Mutating a nanobody against a Pseudomonas LysR family regulator

The target was a LysR family transcriptional regulator from the Pseudomonas syringae group, possibly just one domain of it.

Target sequence: MAMDRLKAMANFVRIVDSGSLSAAADITGQSVASLVRSLAALESHLGVRLLNRSTRRMALTDEGEEYLHWSRRMLADFDDMEHRLDGRDGVVLTVA

Starting nanobody, numbered sequentially along the chain: QVQLVESGGGLVQPGGSLRLSCAASGSISGFELIGWYRQAPGEQRESVASMLRDGGTHYADSVKGRFTISRDNAKNTVALQMNSLKPEDTAVYYCHAIVREGGGYEDYWGQGTQVTVSS

Predicted structure:
């Protein structure tokens, strides 16, 4: 998996968990524009919309719920692999 | 092709106010993001204020409480109200937009408007 894709997955999960792009930007220290580009590129690559952004509140699409489920599993497995190598717990998937 | 044209820059005293405006050639209600960047001499361009398609806003810490971004969909403009200006706010201010196009996105930039805060 390309490093850009792993970062895009992590950004998507953070956006959902934070409830907004703005909140995710504050938590991750990324610009809002960076997160917008990351989400747009991810959706373009997948050929689907993951979030409905036409309303006041962000909502997952059906595809977004499925992708979120898989993204959480994959990121957890990646964290587990790195934990075993470094002896650390809770490595944040912030690709820099 | 989206064109962005800034106006409202100028010279102002510390503590003063300015209102920047950005006119867009495309419908701003369809942009993923529209907002303002600035660049001071010898510095990197930095995000100042952004407005998302859903109306959410985000501000740089250095301008929170002093600057307000707003949009007027009927006039197809976005504005930056800048209050309590400081010499550190001196920069060229650029309108910026992200537009989803085809299989990706495109960034668009205006030409910039100079803001100078000096006694």
């Amino acid at each position: 998996m390309a490093m850009d894709r792993l970062k895009a997955m992590a950004n998507f999960v953070r956006i959902v968990d934070s409830g907004s792009l703005s909140a995710a930007a504050d938590i991750t220290g990324q610009s809002v524009a960076s997160l917008v580009r990351s989400l747009a590129a991810l959706e373009s690559h997948l050929g689907v919309r993951l979030l409905n952004r036409s309303t006041r509140r962000m909502a997952l699409t059906d595809e977004g719920e499925e992708y979120l489920h898989w993204s959480r599993r994959m990121l957890a497995d990646f964290d587990d692999m790195e934990h075993r190598l470094d002896g650390r717990d809770g490595v944040v998937l912030t690709v820099a | 092709q989206v064109q962005l044209v800034e106006s409202g820059g100028g010279l102002v005293q510390p503590g003063g106010s300015l209102r920047l405006s950005c006119a867009a050639s495309g419908s701003i209600s369809g942009f993923e993001l529209i907002g303002w960047y600035r660049q001071a001499p010898g510095e990197q361009r930095e995000s100042v204020a952004s407005m998302l398609r859903d109306g959410g806003t985000h501000y740089a810490d250095s301008v929170k409480g002093r600057f307000t971004i707003s949009r007027d969909n009927a006039k197809n403009t976005v504005a930056l109200q800048m209050n309590s200006l400081k010499p550190e706010d001196t920069a060229v201010y650029y309108c910026h937009a992200i537009v989803r196009e085809g299989g990706g996105y495109e960034d668009y930039w205006g030409q910039g408007t100079q803001v100078t805060v000096s006694s």

The structures and effects described here are all model predictions, and none has been checked by experiment.

The first mutant was E32->Y/I98->M/Y105->D. In the starting nanobody, E32 in CDR1 formed a salt bridge with target R53, while in CDR3, I98 lay against target A33, V36 and R37, and Y105 against R37. By the model, the mutant was far less likely to bind, so the starting design remained the baseline, meaning the best design so far. No reliable pose emerged, and the blame could not be divided among the mutations.

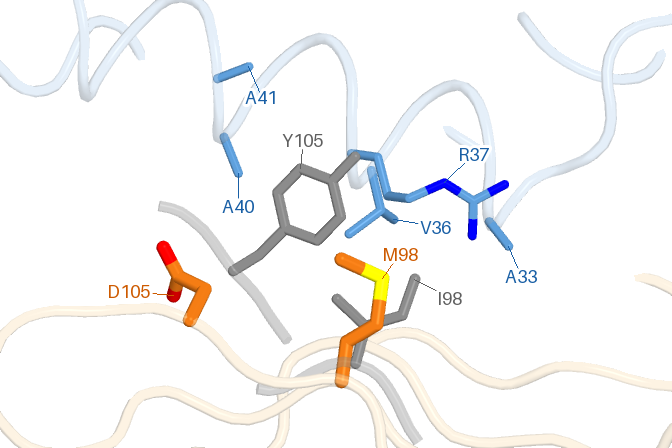
I98->M and Y105->D laid onto the earlier pose near target A33, V36, R37, A40 and A41, with old side chains gray, new ones orange and target residues blue. Throughout, dashed lines are the polar contacts of just the one model drawn; only those that persist from model to model count as bonds in the text.

R100->Y/G103->Q/Y105->Q changed CDR3 alone. R100 had paired with target E43 and touched A40 and R49, G103 had hydrogen bonded through its backbone to S44, and Y105 had rested on R37. The model rated this mutant less likely to bind and could not place it confidently. Losing the charge pair with E43 was one possible cause among several.

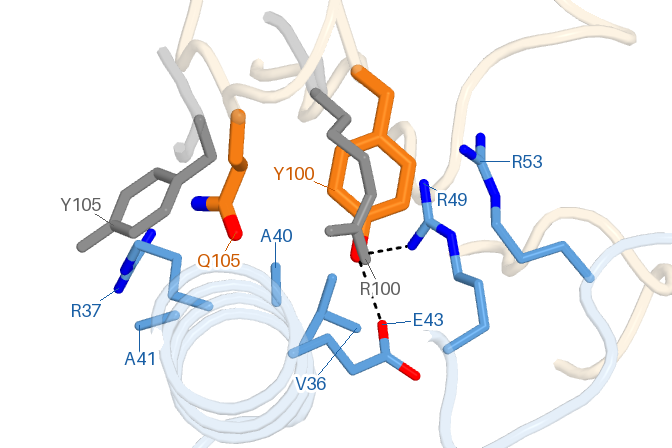
R100->Y and Y105->Q near target R37, A40, E43 and R49.

E32->L replaced only the acid that paired with target R53. Binding became far less likely in the model, with no dependable pose. Leucine is similar in size but uncharged, which suggested that the negative charge mattered beside this arginine-rich target loop.

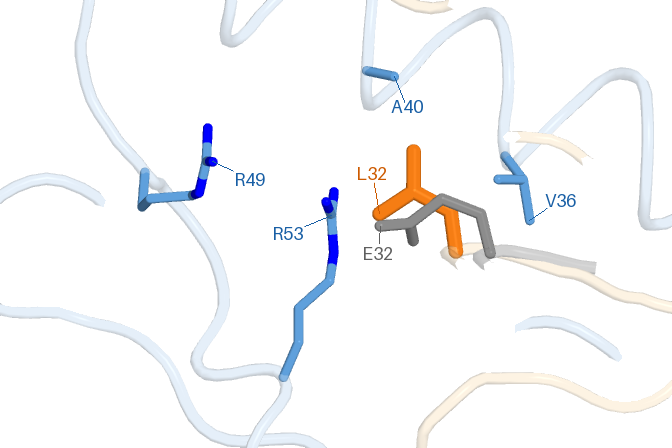
E32->L near target V36, A40, R49 and R53.

G102->P altered a CDR3 glycine that had no consistent contact with the target. The mutant was more likely to bind, by the model, and became the baseline. Proline made no consistent contact either, so the interface did not explain the gain. It may have stiffened the loop in a useful shape.

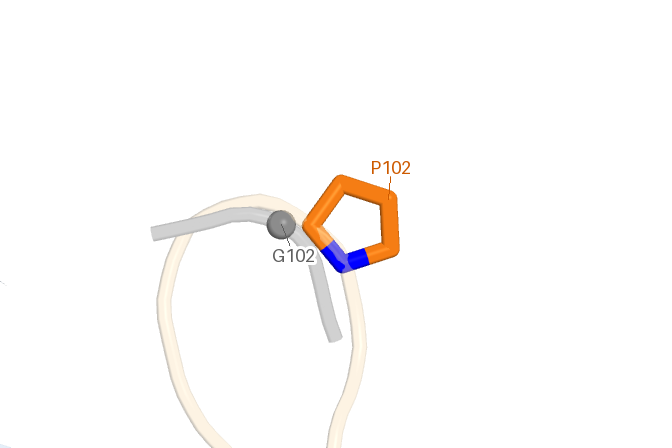
G102->P, with no target residue close enough to be drawn.

G55->M added a long side chain to a CDR2 glycine that only grazed target R56. The model judged it far less likely to bind and found no convincing pose. Methionine may have been too bulky here, or the turn may have preferred glycine's flexible backbone.

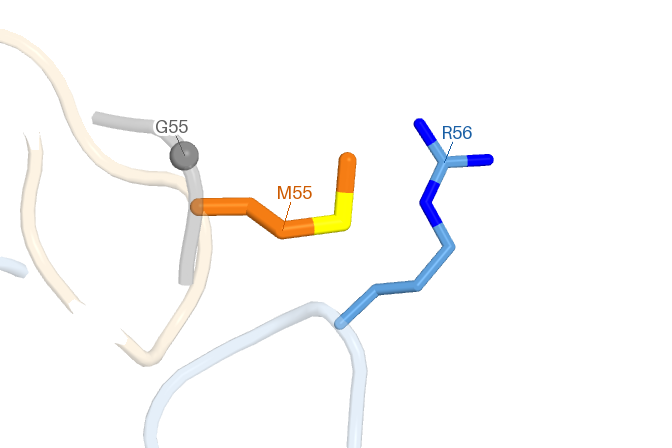
G55->M beside target R56.

H58->F replaced a CDR2 histidine that sat against target S22 and V32 and hydrogen bonded to D26. This mutant came out far less likely to bind in the prediction, without a trustworthy pose. Phenylalanine keeps a ring but cannot make ordinary hydrogen bonds, so the site probably favored a polar side chain.

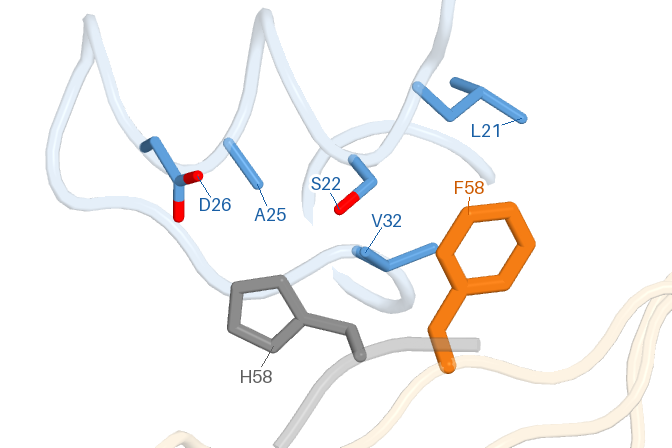
H58->F near target L21, S22, D26 and V32.

I98->G removed the side chain that covered A33, V36 and R37 on a target helix. By the model, binding was far less likely, and the pose was uncertain. Glycine presumably left a gap over this largely nonpolar patch, and may also have loosened CDR3.

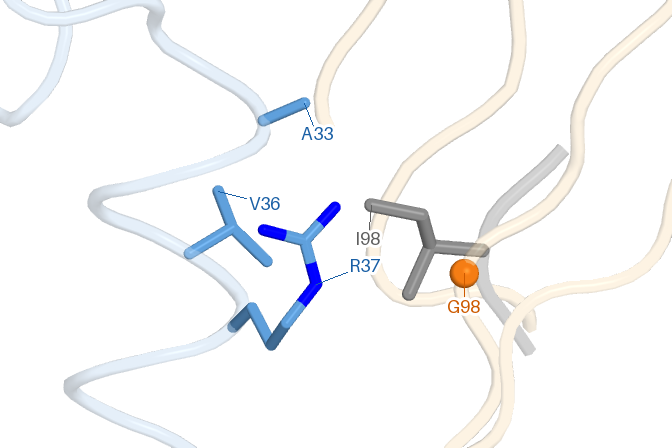
I98->G beside target A33, V36 and R37.

E32->D/R100->F/Y105->G changed the partners of target R53 and E43, along with the tyrosine, which in this baseline leaned on target A40. The model found the mutant far less likely to bind and settled on no clear pose. Aspartate kept the charge with a shorter reach, but the accompanying mutations left it unknown whether that could substitute for glutamate.

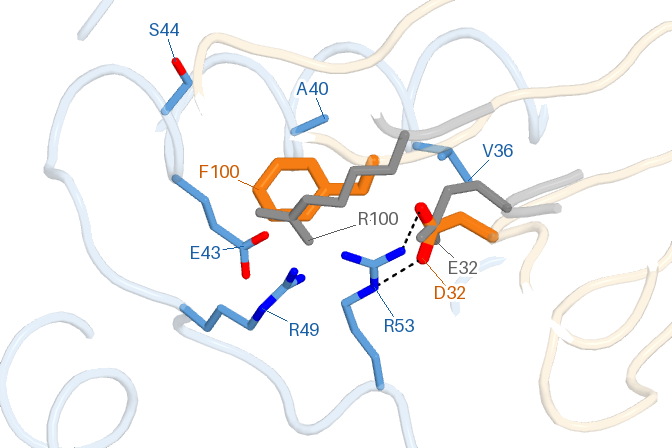
R100->F and E32->D near target A40, E43, R49 and R53.

G55->N/I98->L/R100->T changed the glycine near target R56, the isoleucine on A33, V36 and R37, and the arginine paired with E43. It was less likely to bind, according to the model. N55 still just brushed R56, L98 kept V36 and R37 but lost A33, and T100 made no lasting contact. Nanobody D61 also came near target D26, a like charge. Thinner packing and the missing salt bridge were plausible causes, though neither was isolated.

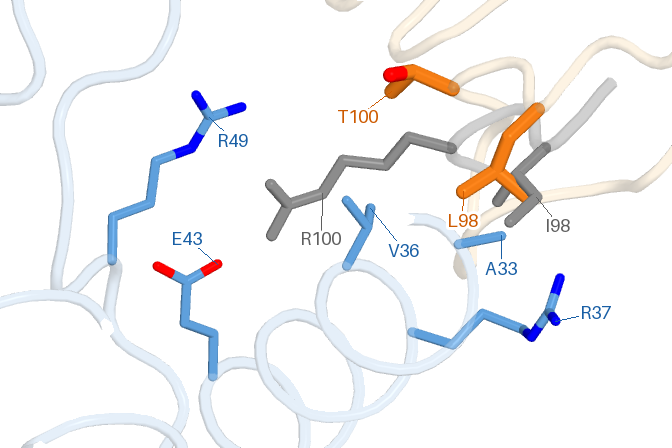
I98->L and R100->T near target A33, V36, R37, E43 and R49.

Y105->P replaced the CDR3 tyrosine resting on target A40. The model made this mutant more likely to bind, and it was carried forward alongside P102. P105 lay against target R37, A40 and A41. Its compact ring probably fitted closely over the small alanines while also restraining the loop.

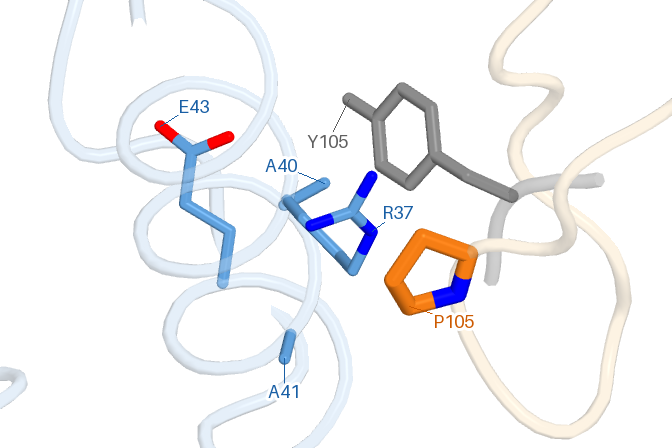
Y105->P near target R37, A40, A41 and E43.

R100->H shortened the residue that touched target A40 and formed a salt bridge with E43, despite lying near the positive R49. The predicted chance of binding fell. H100 stayed on A40 and hydrogen bonded to its backbone, but the salt bridge disappeared, as did the contact between nanobody I98 and target R37. A short, mostly neutral histidine apparently could not replace arginine's reach and charge.

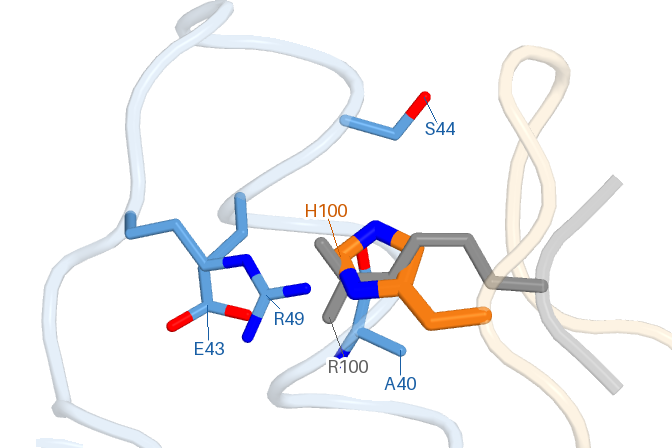
R100->H near target A40, E43, S44 and R49.

L52->R put a charge where a CDR2 leucine had nestled against target L21 and V32. In the model, this left the nanobody less likely to bind. R52 touched L21 and V36 instead. Nanobody L33 lost target V32, and E32 gave up its salt bridge with R53 and touched A40. A long, charged residue on this hydrophobic patch seemed to disturb neighboring contacts.

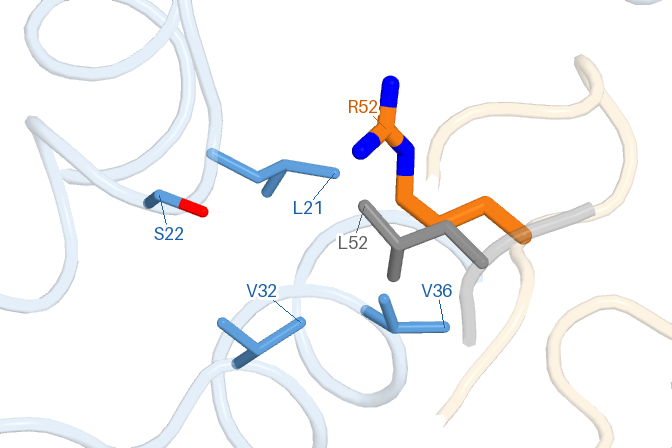
L52->R near target L21, S22, V32 and V36.

P105->F restored an aromatic ring in place of the proline on target R37, A40 and A41. The mutant was rated far less likely to bind, and the model gave no reliable pose. Losing proline's close fit and rigidity probably contributed. Bulk alone was an incomplete explanation, since the similarly large tyrosine had allowed a pose earlier.

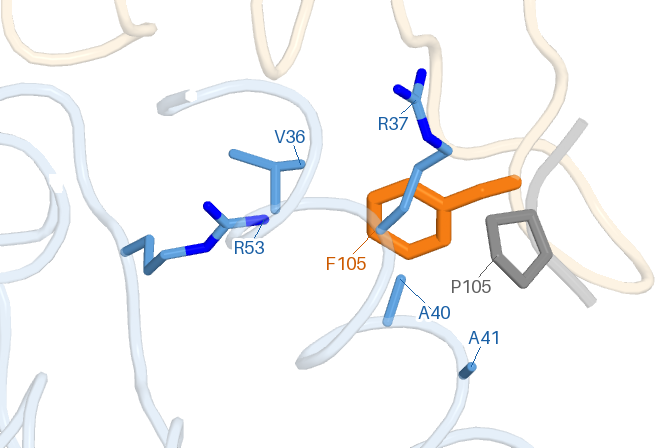
P105->F near target V36, R37, A40 and A41.

L52->Y placed an aromatic residue at the leucine's spot on target L21 and V32. Binding was less likely, by the model. Y52 kept both contacts, but nanobody E32 again lost target R53, ending up against A40 and near the negative E43, while R100 lost A40. As with arginine, a larger side chain at position 52 appeared to shift the fit at the expense of the E32 salt bridge.

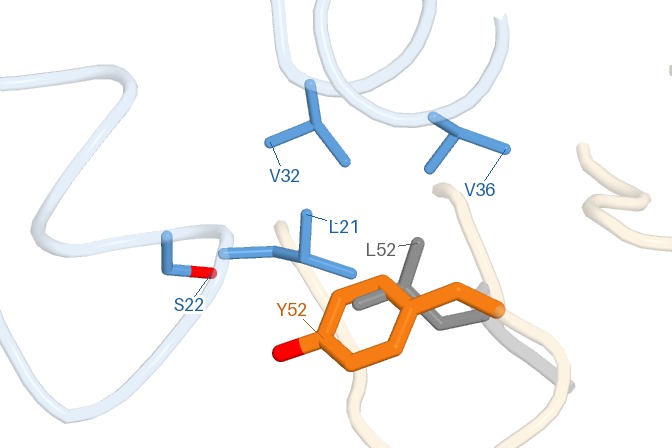
L52->Y near target L21, S22, V32 and V36.

T57->V swapped a hydroxyl for a methyl on a CDR2 residue that, in this baseline, only skimmed target S22. The model found it about as likely to bind, and threonine was kept. Valine's contact was equally marginal, suggesting that the hydroxyl contributed little.

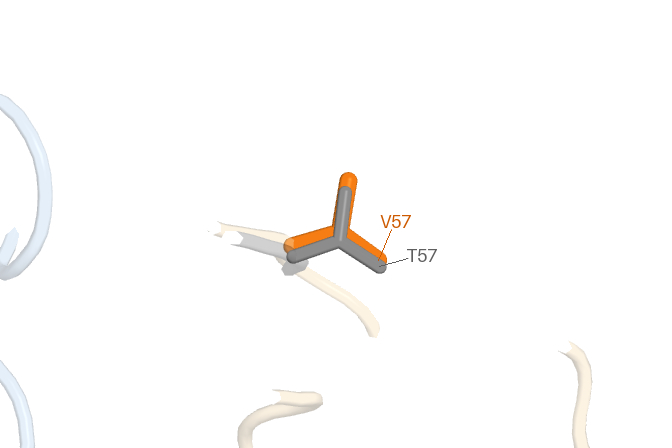
T57->V, with no target residue close enough to be drawn.

E32->W replaced the glutamate, which by now formed salt bridges with both target R49 and R53. The model put this mutant down as far less likely to bind and could not position it with confidence. Neither leucine nor tryptophan had stood in for glutamate, pointing to the lost charge as the shared problem.

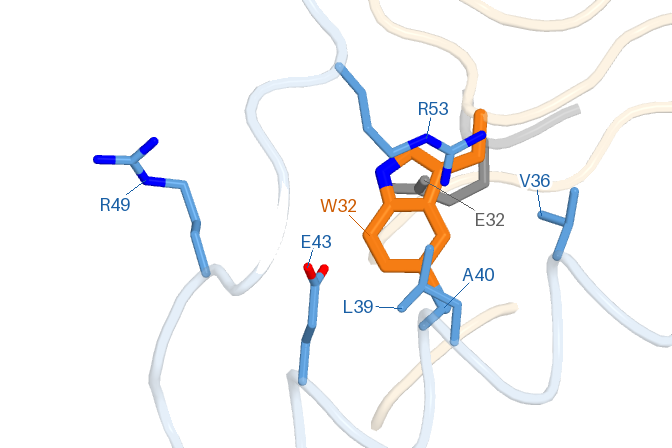
E32->W near target V36, E43, R49 and R53.

R53->Q/D54->G/H58->N reworked CDR2. The nanobody's R53 had sat near the like charges of target R49 and R53, D54 had lightly touched target R53 and T55, and H58 had rested on S22 and V32. By the model, the mutant was more likely to bind, and it became the baseline. Q53 only grazed target R53, G54 made a backbone-to-backbone hydrogen bond with that arginine, and N58 hydrogen bonded to S22 while staying on V32. Reduced repulsion, a more adaptable turn and the polar contact could each have helped, but none was tested separately.

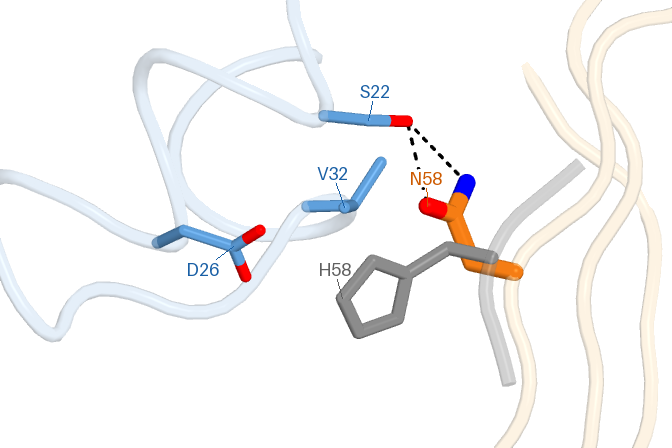
H58->N near target S22, D26 and V32.

The best design overall carried R53->Q/D54->G/H58->N/G102->P/Y105->P. It was far more likely to bind than the starting nanobody, by the model, although its predicted interface was only moderately confident.

Final sequence: QVQLVESGGGLVQPGGSLRLSCAASGSISGFELIGWYRQAPGEQRESVASMLQGGGTNYADSVKGRFTISRDNAKNTVALQMNSLKPEDTAVYYCHAIVREPGGPEDYWGQGTQVTVSS

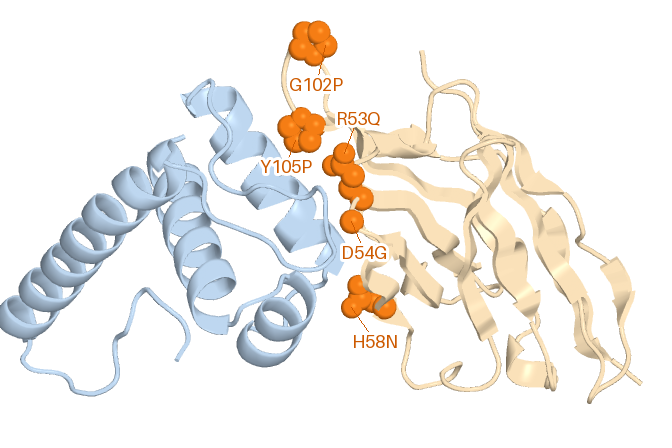
The whole final complex, with the target pale blue, the nanobody pale orange and side chains that differ from the start as orange spheres.

For this target, the predictions favored nonpolar packing flanked by matched charges. Nanobody I98 covered target A33, V36 and R37, L52 sat on L21, and P105 fitted over R37, A40 and A41. Glutamate at 32 paired with target R53, and long, positive R100 reached E43 despite the arginines nearby. L33 on target V32, A33 and V36 and the salt bridge from D107 to target R37 also featured in the final interface, though neither was mutated.

In the loops, the model preferred proline at 102 and, as a set, neutral Q53, flexible G54 and polar N58. Glycine stayed at 55, with a backbone hydrogen bond to target R56, while position 57 accepted threonine or valine. The predictions argued against removing the charge at 32 or 100, stripping the side chain from 98, enlarging 52, adding methionine at 55, and putting phenylalanine at 58 or 105.